The target was a DUF3303 domain-containing protein from Saprospirales: MPTYLIIEHFRAGKVRELYRRFDERGRMLPPGLHYLDSWINESVTTCYQLMESDSREALEEWMDHWKDLVDFEVVPVISSARAREKALGGAAKK

The starting antibody Fv, with heavy (HC) and light (LC) chains each numbered sequentially, was: VH: EVKLDETGGGLVQPGRPMKLSCVASGFTSSRPWMNWVRQSPEKGLEWVAQILTKALKYETYYSDSVKGRFTISRDDSKSSVYLQMNNLRAEDMGIYYCTSDRWYKSYWGQGTLVTVSA VL: DVVMTQTPLSLPVSLGDQASISCRSSQSVTTSYGFSQLHWYLQKPGQSPKLLIYKGSNLASGVPDRFSGSGSGTDFTLKISRVEAEDLGVYFCSQDLDRPYTFGGGTKLEIK

This is the structural model for those sequences.
């Protein structure tokens, strides 16, 4: 299942509204999109969220629920072990 | 393929109501935020109304020029969005487009003409 | 309300010319992270508007790379490096940072 690091930049002046929506509605995850964990910088302007989905469409649906409050960067990611294997690929296996 | 198909336009006298419909097809998982946008020679493109998703309790927003007179609604079981227009005025005349914004994508229907005249 | 002002209103060109269209907003349409909520549409005769460029500089799917967008804040530009017949029509900029969402008045690209 593909993994994404979602970088959420909270729009200026929208942090309180974001947490009100979260308290009222939760994350609003569509079927097939899974939340793994998240971290917020100390100034509460950016969230780094790890998610899994088989479908980019599910991720886009979820981002739609927040697009008035958040600017998104979507970074497909792999584990460090997978990254090493990929970087050393054919050479490492030979 | 996403398709939006507006119907319900026509000739209407000032002060009378009219209801527009938009059938949306081709969305794979859910219906996104939906809008009505109108176009006239005098005012160009104008955003009219918006309705959010079920997850956001179908919250609605209106331009000031139509607030109190127009109502946007949706029925996801029929893949449809509606615009109830009450007390129509000459300045409401134009082509009405149903539009959808899904993350980095924008879809527009073909439009339905609303003519307001005596 | 954010007022969107396009210049020129009409842009006569010959096929193969470069074209440049300006959009100025009455207040910044760039978010705090630097994402511009500014989009460009082309409306061909008898058709509805179609998205060309989103968020200032990103080409929509299927749009040829002769189109480009630039700018930030309040000043944005759409460029066509070599105008083709299929590029003729009316270009609109729009903002969706704040409701009401607003559109520019349009720029008609037409043959001299």
């Amino acid at each position: 299942m593909p993994t994404y690091l979602i970088i959420e930049h909270f729009r200026a002046g929208k942090v309180r509204e974001l947490y009100r929506r979260f308290d009222e509605r939760g994350r609003m995850l569509p079927p097939g999109l899974h939340y793994l964990d998240s971290w917020i910088n100390e100034s509460v302007t950016t969230c780094y969220q790890l998610m899994e989905s088989d479908s980019r469409e599910a991720l886009e649906e979820w981002m739609d629920h927040w697009k008035d409050l958040v600017d998104f960067e979507v970074v497909p990611v792999i584990s460090s072990a997978r990254a090493r294997e990929k970087a050393l690929g054919g050479a490492a296996k030979k | 393929e996403v398709k939006l198909d507006e119907t319900g336009g026509g000739l209407v006298q000032p002060g009378r109501p009219m209801k527009l419909s938009c059938v949306a097809s081709g969305f794979t998982s859910s219906r996104p935020w939906m809008n009505w946008v109108r176009q006239s020679p005098e005012k160009g493109l104008e955003w009219v109304a918006q309705i959010l998703t079920k997850a956001l309790k179908y919250e609605t927003y209106y331009s000031d020029s139509v607030k109190g007179r127009f109502t946007i609604s949706r029925d996801d079981s029929k893949s449809s969005v509606y615009l109830q227009m009450n007390n129509l005025r000459a300045e409401d005349m134009g082509i009405y487009y149903c539009t959808s914004d899904r993350w980095y994508k924008s879809y527009w229907g073909q439009g339905t003409l609303v003519t307001v005249s005596a | 309300d954010v007022v969107m002002t396009q210049t020129p209103l009409s842009l006569p060109v010959s096929l193969g010319d470069q074209a440049s269209i300006s959009c100025r907003s009455s207040q910044s349409v760039t978010t705090s992270y630097g994402f511009s909520q500014l989009h460009w549409y082309l409306q061909k005769p008898g058709q509805s508007p179609k998205l060309l460029i989103y968020k200032g500089s990103n080409l929509a799917s299927g749009v040829p790379d002769r189109f480009s967008g630039s700018g930030s804040g309040t000043d944005f530009t759409l460029k066509i490096s070599r105008v083709e017949a299929e590029d003729l029509g009316v270009y609109f900029c729009s903002q969706d940072l704040d409701r009401p969402y607003t559109f520019g008045g349009g720029t008609k690209l037409e043959i001299k």

Structures and binding changes alike were predicted computationally, not measured in the laboratory.

Trial 1 tested HC W33D+W103E. HC Trp33 had contacted target Asp64, Lys67 and Asp68, and HC Trp103 target Glu60, Met63, Asp64 and Phe72. Predicted affinity was lower than for the starting design, which remained the baseline. HC Asp33 only grazed Lys67 and HC Glu103 kept just Met63, suggesting that small acids poorly replaced large rings on this acid-rich surface.

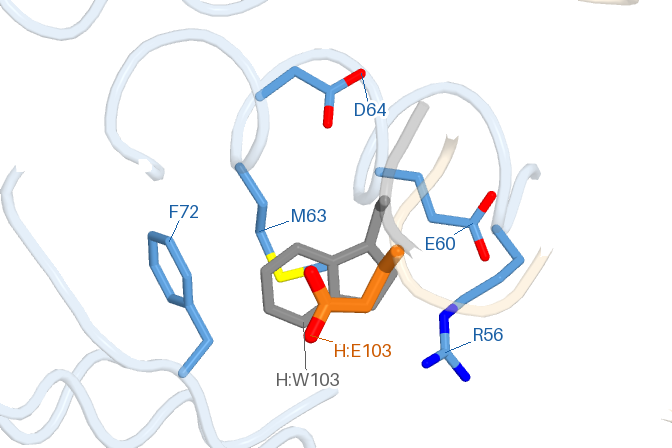
HC W103E with target Glu60, Met63, Asp64 and Phe72 (old side chain gray, new orange, target residues blue). The close-ups each come from a single predicted structure, whose polar contacts are dashed; some don't hold up in repeat predictions, and the text doesn't count them.

Trial 2 made HC W103I alone, replacing the ring that lay against target Glu60, Met63 and Phe72. The variant was expected to be a stronger binder and became the baseline. Isoleucine kept those contacts and the backbone hydrogen bond to target Asp64, and also reached Lys67. Neighboring HC Arg102 and Tyr104 gained packing, so a compact hydrophobe probably let the loop sit closer.

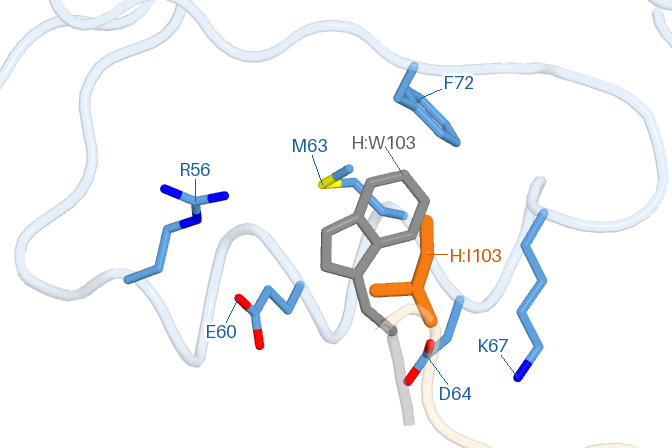
HC W103I with target Glu60, Met63, Lys67 and Phe72.

In trial 3, HC R102Q+Y104E replaced an arginine salt-bridged to target Glu57 and Asp64 and a tyrosine resting on Glu60 and Met63. Predicted affinity fell. HC Gln102 made only glancing contacts, while HC Glu104 paired with target Arg56 but sat near Glu60. The shift toward negative charge likely suited this acidic helix poorly.

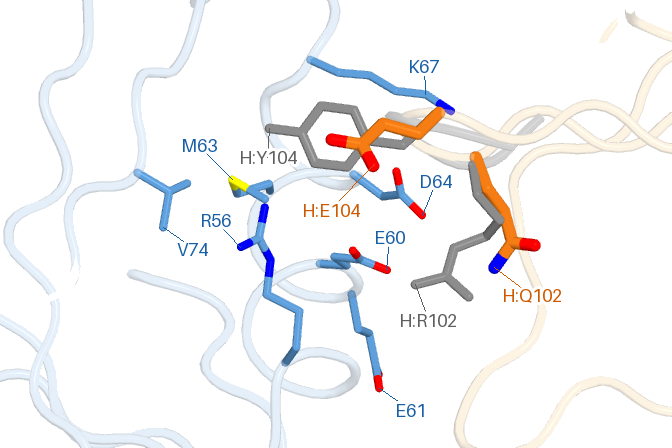
HC R102Q+Y104E with target Arg56, Glu60, Met63 and Asp64.

Trial 4, HC K57D, reversed a positive charge lying against target Arg25. Predicted affinity was essentially unchanged, and the baseline was kept. Aspartate formed a salt bridge with Arg25, perhaps worth little more than the interactions with water it replaced.

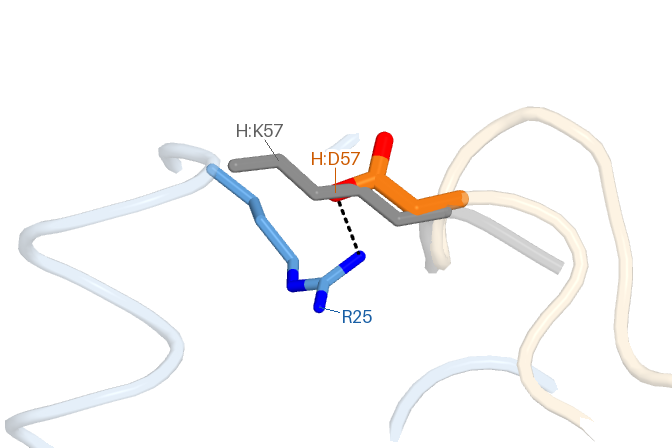
HC K57D beside target Arg25.

Trial 5 combined HC I103L, at the target's Met63/Phe72 patch, with LC T31Q+Y33L+Q37L. LC Thr31 had hydrogen-bonded to target Asp71, LC Tyr33 had contacted His9 and Thr45, and LC Gln37 had brushed Arg11 and Asp71. A weaker binder was expected. HC Leu103 missed target Glu60 and Phe72, and the hydrogen bonds to Asp71 and Thr45 disappeared. Any of these losses could have contributed.

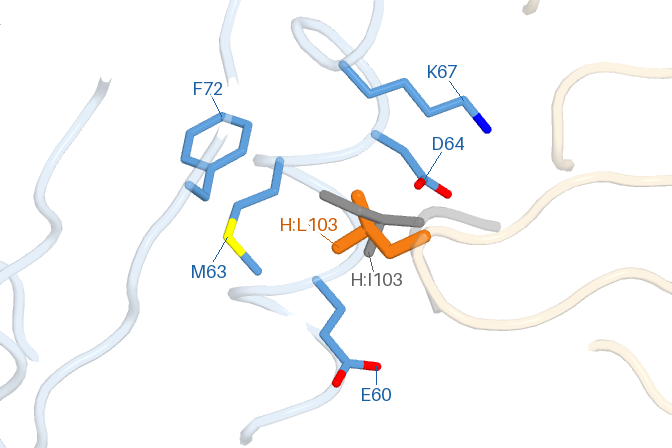
HC I103L with target Glu60, Met63, Lys67 and Phe72.

Trial 6, HC L56D+Y104E, changed the leucine touching target Arg21 and Met28 and the tyrosine touching Glu60 and Met63. Predicted affinity was lower. HC Asp56 bonded to target Arg25 and His65, but HC Glu104 had no lasting partner. The new polar contacts apparently did not repay the lost packing on two methionines.

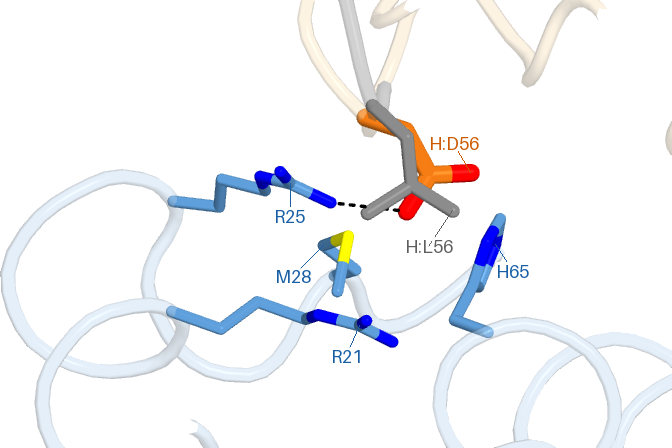
HC L56D among target Arg21, Arg25, Met28 and His65.

Trial 7 paired HC I103Y, at the Met63/Phe72 patch, with LC F35Y, where phenylalanine had covered target His9, Asp71 and Glu73. This design was expected to bind more weakly. HC Tyr103 lost target Glu60 and Phe72, and LC Tyr35 retained only Asp71. Added bulk and polarity may have fitted poorly at either site.

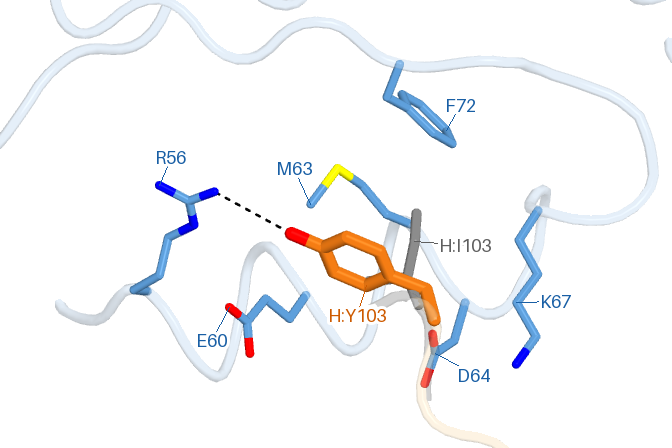
HC I103Y with target Glu60, Met63, Lys67 and Phe72.

Trial 8 joined HC L56F to LC T31R. The leucine had touched target Arg21 and Met28, and the threonine Arg11 and Asp71. Predicted affinity was far lower. HC Phe56 spread onto target Arg25 and His65, while HC Lys57 lost Arg25. LC Arg31 salt-bridged to target Asp71 but approached Arg11. Crowding or charge repulsion may have outweighed the added contacts.

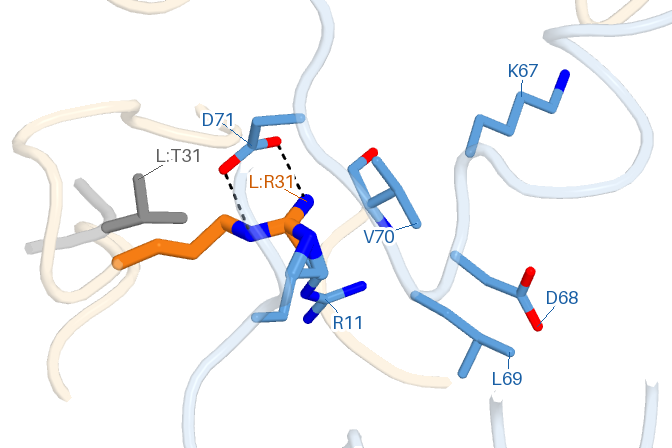
LC T31R with target Arg11 and Asp71.

Trial 9, HC L56P+Y104P, revisited the residues lying against target Arg21/Met28 and Glu60/Met63, respectively. A much weaker binder was expected. The complex could not be modelled reliably, so no contacts explained the result, although proline's constrained backbone may have distorted either loop.

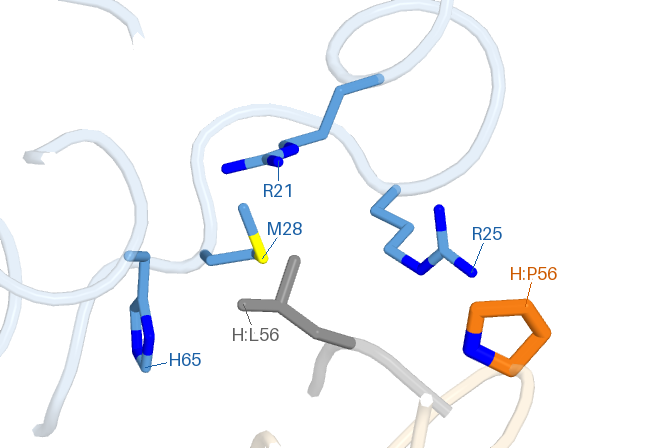
HC L56P laid onto the baseline pose, with target Arg21, Arg25, Met28 and His65.

Trial 10 tested HC D101Y with LC Q37T. The aspartate's backbone had hydrogen-bonded to target Lys67, and the glutamine had skimmed Arg11 and Asp71. Predicted affinity dropped. HC Tyr101 kept that bond and added packing, while LC Thr37 only grazed Arg11. Losses elsewhere, at target His9, Thr45 and Glu61, may have mattered more, though other contacts were gained.

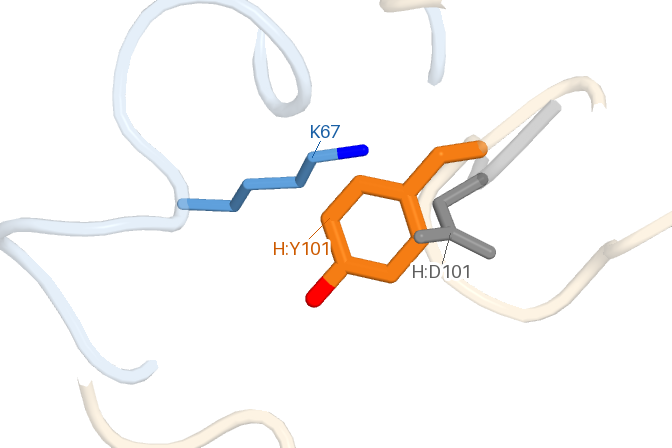
HC D101Y beside target Lys67.

Trial 11 made LC F35K alone, replacing the ring over target His9, Asp71 and Glu73. The mutant was expected to be a weaker binder. Lysine touched only Asp71 and formed no salt bridge. Although LC Tyr33 picked up bonds to His9 and Glu73, this site appeared to prefer a broad nonpolar face to a complementary charge.

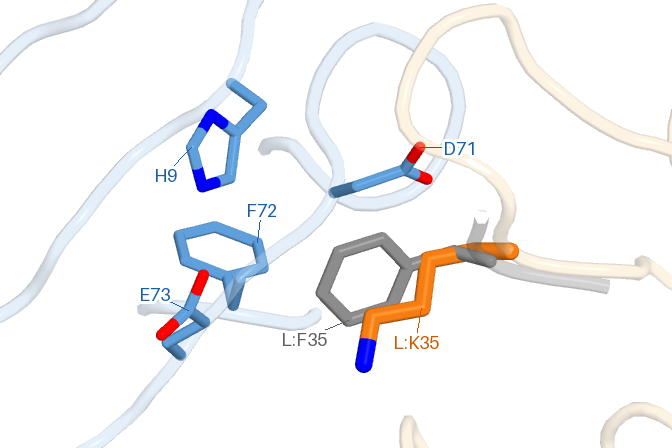
LC F35K with target His9, Asp71 and Glu73.

Trial 12 combined HC D101E with LC Q37R. The aspartate had held target Lys67 only through its backbone, and the glutamine had scarcely reached Arg11 and Asp71. Predicted affinity was higher, and both mutations entered the baseline. HC Glu101 added packing and a salt bridge with Lys67. LC Arg37, despite nearby target Arg11, paired with Asp71 and hydrogen-bonded to the backbones of Lys67 and Val70. LC Asp98 also gained salt bridges to target Arg11 and Lys14. Longer charged side chains probably bridged gaps, though neither mutation was tested alone.

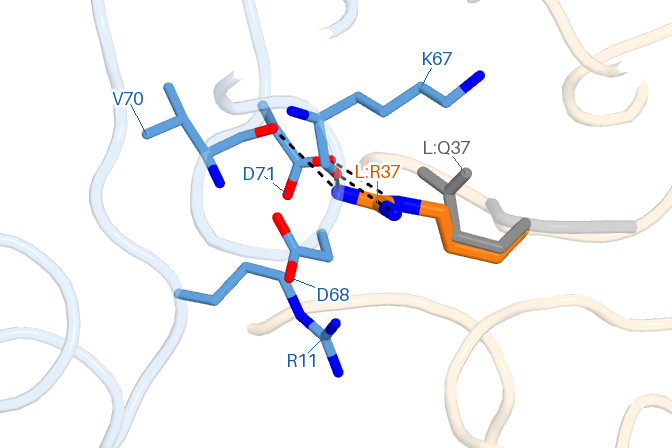
LC Q37R with target Arg11, Lys67, Val70 and Asp71.

Trial 13 introduced HC A55P and LC Y33N. The alanine had rested on target Met28 and His65, and the tyrosine had contacted His9 and Thr45. A stronger binder was expected, and this became the baseline. HC Pro55 preserved the packing, while LC Asn33 hydrogen-bonded to target Asp71 and the backbones of His9 and Phe10. These bonds, a stiffer HC loop, or both could have helped.

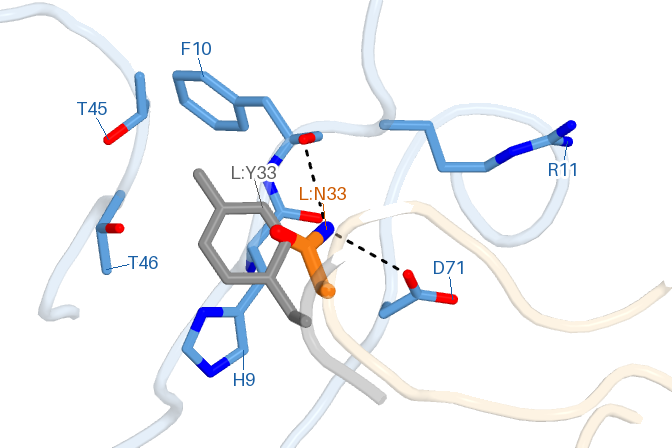
LC Y33N with target His9, Phe10, Thr45 and Asp71.

In trial 14, HC I103T+K105R altered the isoleucine at the target's Met63/Phe72 patch and a lysine paired with Glu60. Predicted affinity fell sharply. HC Thr103 added a hydrogen bond to target Asp64 but packed only against Met63, and HC Arg105 hardly reached Glu60. Lost hydrophobic packing and the missing salt bridge were plausible causes.

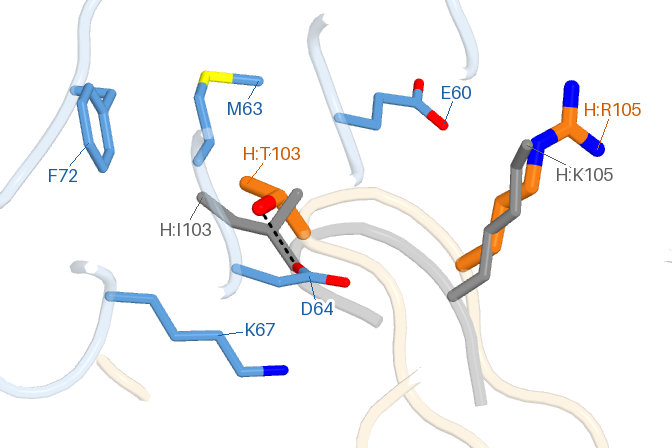
HC I103T+K105R with target Glu60, Met63, Asp64 and Phe72.

Trial 15 combined HC L56M+K105Y with LC F35N+D98E. In order, the old residues had contacted target Arg21/Met28, Glu60, His9/Asp71/Glu73 and Arg11. The design was expected to be a far weaker binder. HC Met56 kept its packing, but the salt bridges to Glu60 and Arg11 vanished, and LC Asn35 held only Asp71. These losses probably accumulated.

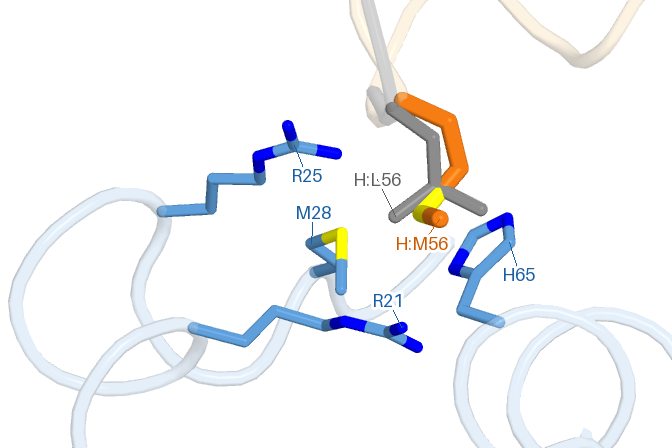
HC L56M among target Arg21, Arg25, Met28 and His65.

Trial 16 tested HC R31K+P32A+K105R with LC S32N. HC Arg31 and Pro32 had lacked stable contacts, HC Lys105 had paired with target Glu60, and LC Ser32 had grazed Ala12. Predicted affinity rose, and all four mutations were carried forward. HC Lys31 salt-bridged to target Glu57 and Glu61, and HC Arg105 to Glu57 and Glu60, while HC Ala32 remained unengaged. LC Asn32 lay against target Arg11 and bonded to the Ala12 backbone. Fuller pairing with the acidic helix likely contributed, and comparison with trial 14 suggested that HC Arg105 depended on its neighbors.

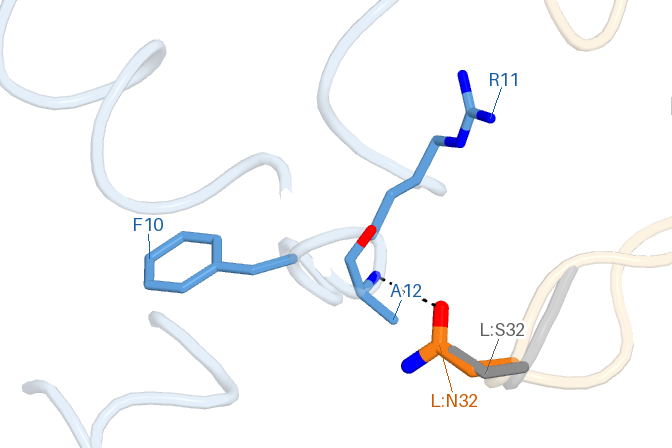
LC S32N with target Phe10, Arg11 and Ala12.

Trial 17, HC E101Y, replaced a glutamate that now met target Lys67 through packing and a backbone hydrogen bond. Predicted affinity was about the same, and the baseline stood. Tyrosine preserved both contacts, implying that negative charge was dispensable here.

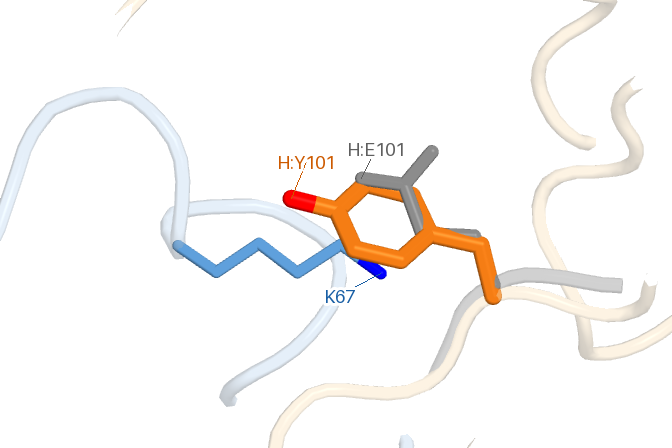
HC E101Y beside target Lys67.

The best design was that of trial 16, carrying HC R31K+P32A+A55P+D101E+W103I+K105R and LC S32N+Y33N+Q37R. Its interface was modelled with confidence, and its predicted affinity was far higher than at the start. Its sequence was: VH: EVKLDETGGGLVQPGRPMKLSCVASGFTSSKAWMNWVRQSPEKGLEWVAQILTKPLKYETYYSDSVKGRFTISRDDSKSSVYLQMNNLRAEDMGIYYCTSERIYRSYWGQGTLVTVSA VL: DVVMTQTPLSLPVSLGDQASISCRSSQSVTTNNGFSRLHWYLQKPGQSPKLLIYKGSNLASGVPDRFSGSGSGTDFTLKISRVEAEDLGVYFCSQDLDRPYTFGGGTKLEIK

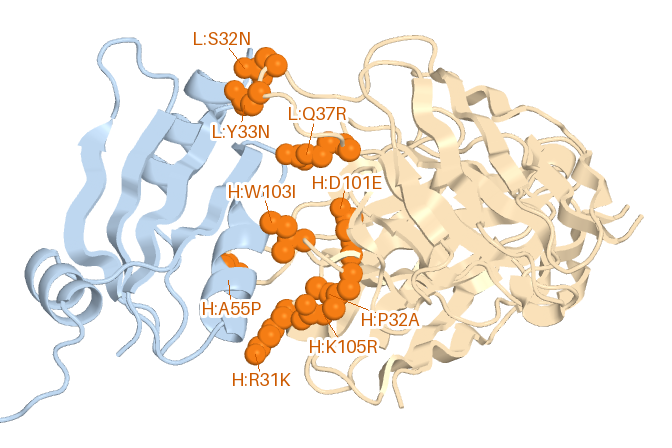
The final complex, with the target pale blue, the binder pale orange and side chains differing from the start as orange spheres.

Overall, the predictions favored hydrophobic anchors flanked by well-placed polar groups. The clearest preferences were isoleucine at HC 103, against target Met63 and Phe72, and phenylalanine at LC 35, across His9, Asp71 and Glu73. HC Trp33, Pro55, Leu56 and Tyr104 supplied further packing. Combined mutations supported positive residues at HC 31, 102 and 105, facing target Glu57, Glu60, Glu61 and Asp64. They also favored asparagines at LC 32 and 33 bonding to the target backbone, LC Thr31 and Arg37 engaging target Asp71, and LC Asp98 pairing with target Arg11 and Lys14. HC 57 and 101 tolerated some change. Designs fared worse in prediction when they carried acids in place of hydrophobic anchors, prolines at HC 56 and 104 together, or new polar contacts made at the expense of packing.